Student: What surface does this minibinder cover on its target, a Tse2 ADP-ribosyltransferase toxin domain-containing protein from Gammaproteobacteria?

Target: MLTSAEIFISDYTELFLDLYRFGNASSPRFDHIRPMKDAIIQNRNGIKYILADGNGISAFSSVPSGKKGTWKLPKGTPLPQGVKLVIDKRPGRENHYMLAPNVTMKLSEFHALMDQVREHAQRIS

Starting design: MTKREIREFERELKGMSLDELMATRLKYSDLVVNKNPPGSPAWLRAILKIHIAVDFYNAKEAEQ

Tutor: The binder's second helix lies against target M36, I40 and D53. Its third reaches target I7, I9, G54, N55 and M98, and the positive K37, R90 and R93. All structures and binding outcomes here are predictions, with no measured affinities behind them.

Student: With that design as the template, what about M to L at position 1, R to Y at 25 and I to V at 52?

Tutor: They are predicted to impair binding severely, leaving no reliable pose. Binder R25 forms a salt bridge with target D53 that neutral tyrosine cannot keep, though the other mutations may contribute.

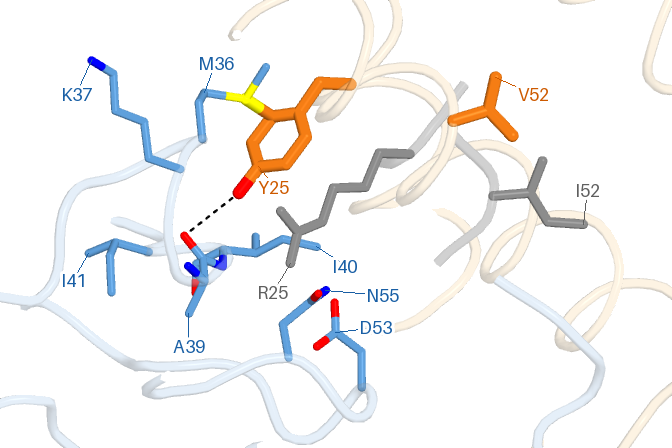
R to Y at 25 and I to V at 52 near target M36, I40 and D53, with old side chains gray, new ones orange and target residues blue. The close-ups each come from a single predicted structure, whose polar contacts are dashed; the text follows the consensus of the predictions, so the two can differ.

Student: And T to D at position 2, E to K at 10 and L to R at 48?

Tutor: This candidate is far less likely to bind, by the model, and its placement is uncertain. Binder L48 rests against target R90, where another arginine might be repelled.

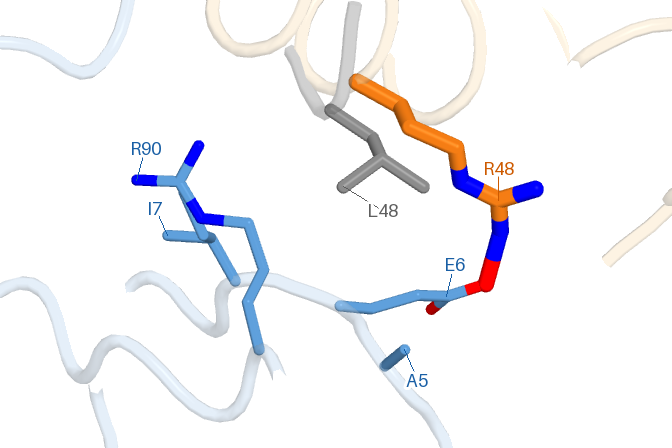
L to R at 48 near target I7 and R90.

Student: What about S to A at position 29, L to Q at 48 and I to Y at 52?

Tutor: Predicted binding is impaired. The tyrosine gains packing on target R90 and P91, but alanine loses serine's hydrogen bond to target D53, and glutamine makes no lasting contact. Packing on target I7 also recedes.

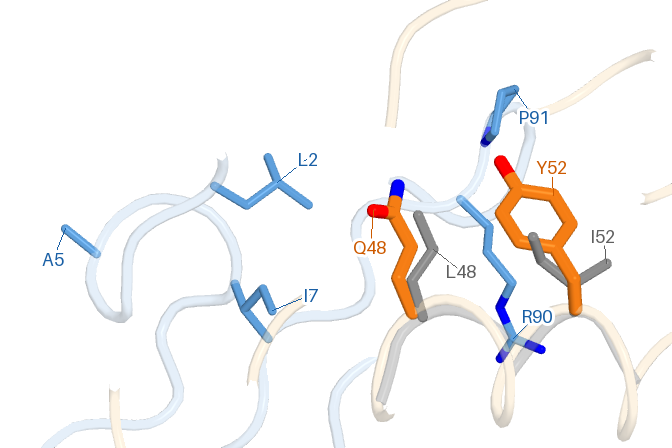
L to Q at 48 and I to Y at 52 near target I7, R90 and P91.

Student: And H to F at position 51 alone?

Tutor: It is predicted to improve binding, and becomes the template. Phenylalanine gives up histidine's hydrogen bond to the target G54 backbone, but keeps the packing on target I7, G54, N55 and M98 and adds R90. This pocket seems to favor a larger, nonpolar ring.

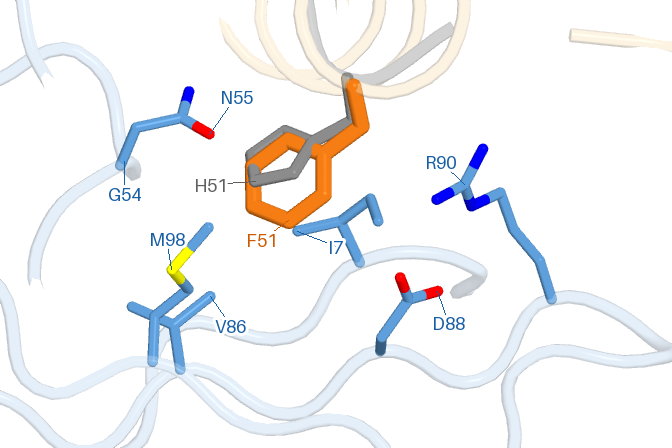
H to F at 51 among target I7, G54, N55, R90 and M98.

Student: How about M to Y at position 1, L to N at 44 and F to L at 51?

Tutor: Binding becomes much less likely in the model. Leucine at 51 misses target G54 and N55, perhaps lacking the ring's reach, while asparagine at 44 loses contact with target L2.

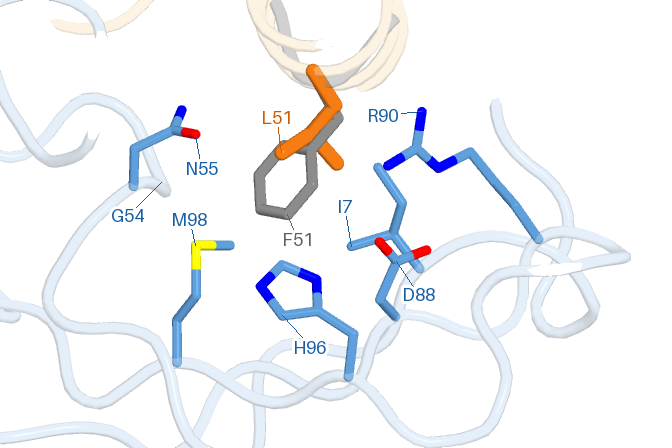
F to L at 51 near target I7, G54, N55 and M98.

Student: Then L to K at position 44, L to R at 48 and N to F at 58?

Tutor: The prediction is a large impairment. The arginine hydrogen-bonds to the target A5 backbone and the phenylalanine meets target K37, but these apparently cannot offset losing the leucines' packing on target L2 and R90.

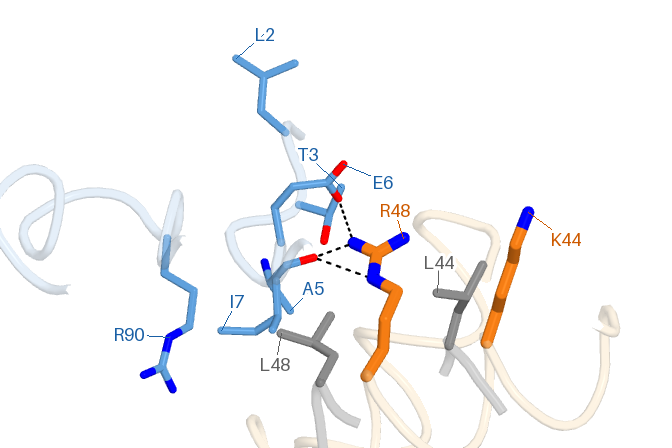
L to R at 48 and L to K at 44 near target L2, A5 and R90.

Student: What about L to I at position 44, I to T at 47 and D to E at 55?

Tutor: These are predicted to impair binding badly, and no dependable pose emerges. Threonine offers target I7 less nonpolar surface, and the longer glutamate may misalign aspartate's salt bridges to target R90 and R93. Both explanations are tentative.

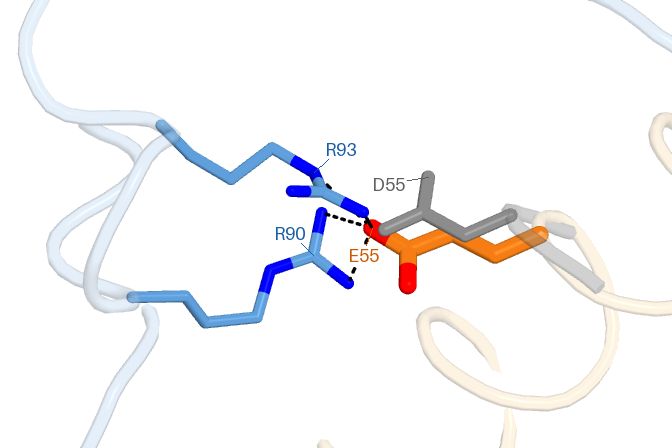
D to E at 55 beside target R90 and R93.

Student: And L to V at position 26, D to A at 55 and N to E at 58?

Tutor: By the model, this candidate is far less likely to bind. Alanine drops the salt bridges to target R90 and R93, and valine only grazes target M36 and I40. The new glutamate pairs with target R93, seemingly too little compensation.

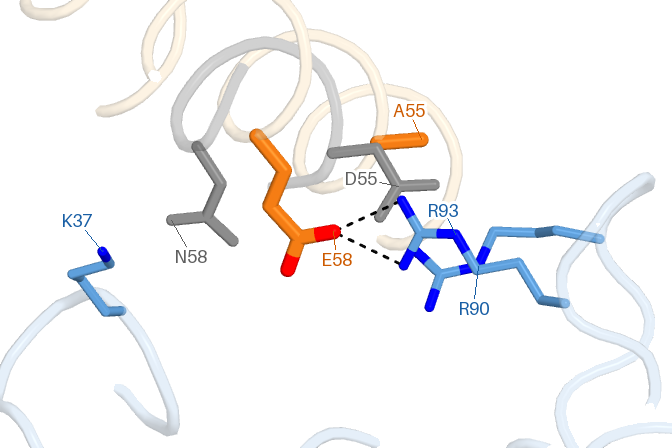
D to A at 55 and N to E at 58 near target K37, R90 and R93.

Student: How about R to K at position 25, L to S at 44 and I to T at 52?

Tutor: Predicted binding is essentially unchanged, so the template stays. Lysine loses the salt bridge to target D53 but keeps the hydrogen bond to the target M36 backbone, suggesting that the bridge is dispensable here. Position 44 trades target L2 for S4.

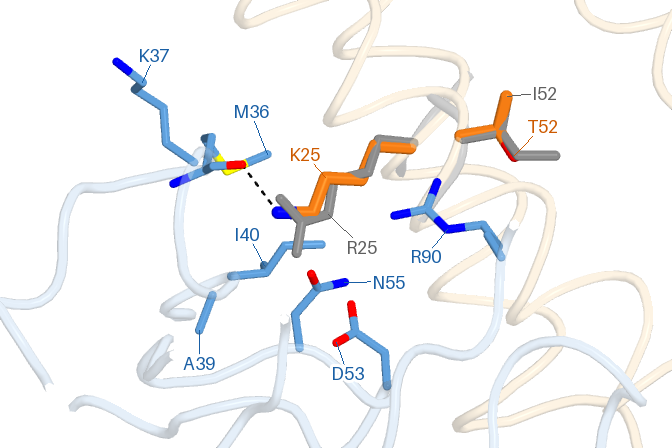
R to K at 25 and I to T at 52 near target M36, D53 and R90.

Student: And S to I at position 29 alone?

Tutor: It is predicted to impair binding drastically, with no trustworthy pose. Serine hydrogen-bonds to target D53. Isoleucine cannot, and its branched bulk probably crowds that carboxylate.

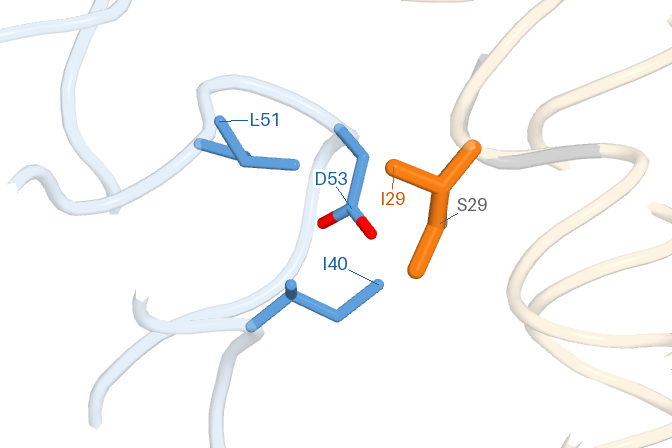
S to I at 29, overlaid on the template's pose, near target I40, L51 and D53.

Student: What about P to R at position 38, L to H at 44 and N to K at 58?

Tutor: The model makes this candidate more likely to bind, so it becomes the template. Unlike proline, the arginine reaches the target, hydrogen-bonding to N102. The lysine packs on target K37, despite the like charge of target R34 nearby. Histidine loses target L2, so that contact looks expendable. No mutation can be credited individually.

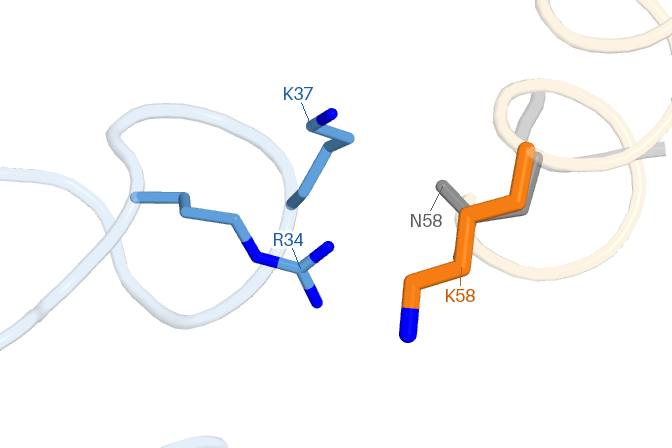
N to K at 58 near target R34 and K37.

Student: Then I to A at position 6, M to Q at 22 and I to T at 50?

Tutor: Together they are predicted to improve binding, and all enter the template. Threonine replaces nonpolar packing against target D53 with a hydrogen bond to target N55, plausibly suiting this polar loop, though its share is unknown. Glutamine keeps the contact with target M36, and binder F51 now also reaches target V86.

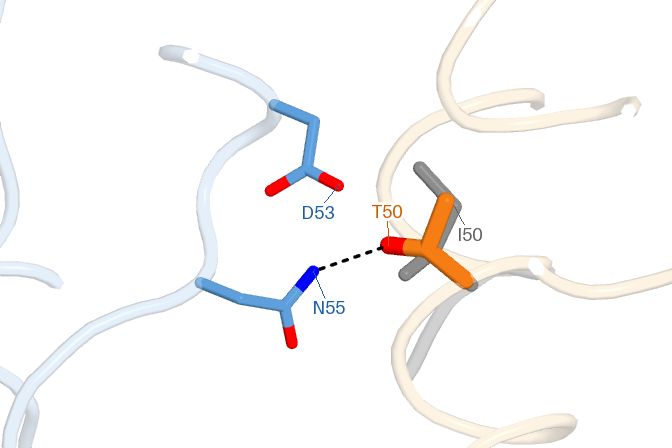
I to T at 50 beside target D53 and N55.

Student: And Q to L at position 22, S to G at 29 and L to R at 48?

Tutor: Binding is much less likely, by the model, and the binder shifts to another pose, with position 22 against target R118. The hydrogen bond from 29 to target D53 disappears, as does the packing of 48 on target E6, I7 and R90.

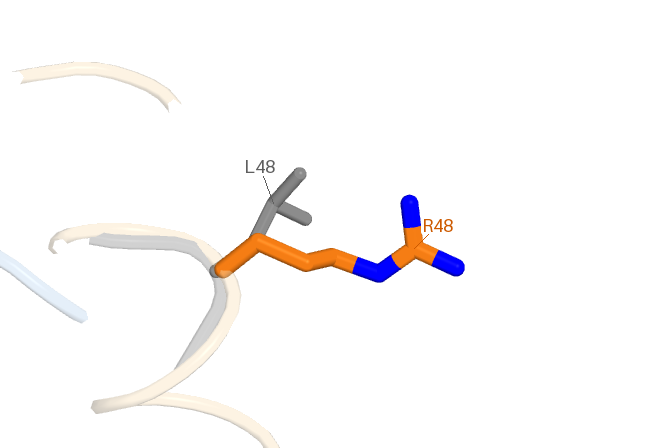
L to R at 48, with the old binder overlaid on the new pose and no target residue close enough to draw.

Student: How about V to Y at position 32, I to D at 52 and Y to L at 57?

Tutor: A severe impairment is predicted, without a credible pose. Binder V32 sits against target D53, where tyrosine may be too large, and leucine may not match the ring's packing on target M36 and K37.

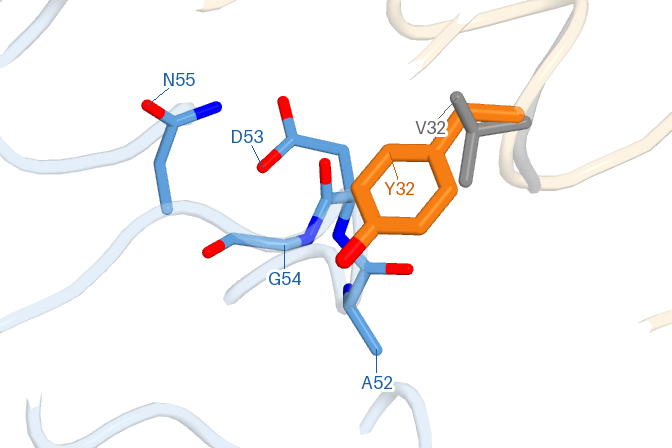
V to Y at 32, overlaid on the template's pose, near target A52 and D53.

Student: What about L to N at position 26, V to K at 54 and E to Q at 61?

Tutor: This candidate is less likely to bind in the model. Asparagine only brushes target M36 and I40, and glutamine reduces the salt bridge with target K37 to a hydrogen bond. The lysine gains a hydrogen bond to target N55, but binder Y57 slips off target K37.

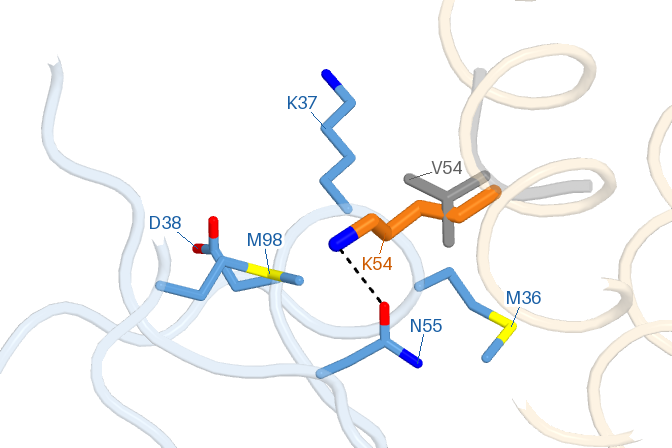
V to K at 54 near target K37 and N55.

Student: And V to Q at position 32, L to K at 48 and Y to Q at 57?

Tutor: They are predicted to impair binding heavily, and the pose is unresolved. Polar, flexible side chains replace ones that pack on target D53, I7 and M36, respectively, which probably loosens the fit.

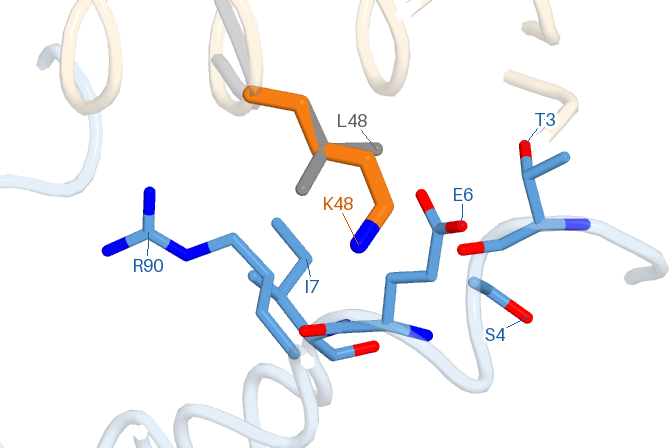
L to K at 48, overlaid on the template's pose, near target E6, I7 and R90.

Student: Then L to W at position 26, I to L at 47 and V to D at 54?

Tutor: The model finds binding far less likely and settles on no pose. Tryptophan may overfill the space by target M36 and I40, while leucine and aspartate could disturb packing on target I7 and K37.

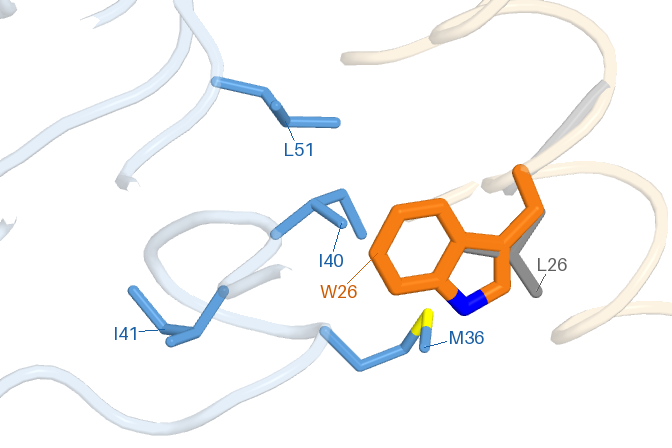
L to W at 26, overlaid on the template's pose, near target M36 and I40.

Student: How about M to S at position 1, R to K at 25 and I to H at 47?

Tutor: Predicted binding is greatly impaired, with no convincing pose. Lysine at 25 appeared tolerable earlier, so suspicion falls on histidine replacing isoleucine against the nonpolar target I7.

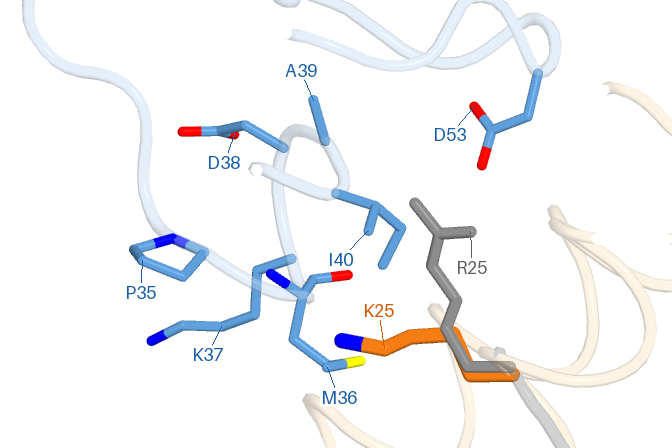
R to K at 25, overlaid on the template's pose, near target M36, I40 and D53.

Student: Which design comes out best?

Tutor: The current template, carrying A6, Q22, R38, H44, T50, F51 and K58. It is predicted to bind far better than the start, with a confidently modelled interface.

Final design: MTKREAREFERELKGMSLDELQATRLKYSDLVVNKNPRGSPAWHRAILKTFIAVDFYKAKEAEQ

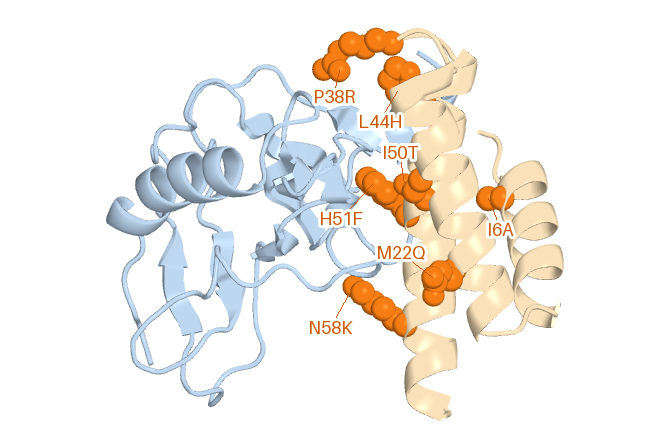
The final complex, with the target pale blue, the binder pale orange and side chains differing from the start as orange spheres.

Student: So what does this target want?

Tutor: The clearest predictions favor phenylalanine at binder position 51, against target I7 and M98, and a small hydrogen-bond donor at 29, facing target D53.

Grouped mutations suggest keeping nonpolar packing at 26, 32, 47, 48, 54 and 57, aspartate at 55 for target R90 and R93, and glutamate at 61 for target K37. They also support a long, positive side chain at 25, arginine at 38 for target N102, and threonine at 50 for target N55. Position 44 seems permissive. The predictions disfavor bulk at 29 and, less certainly, positive charge at 48 or polar replacements for the packing residues.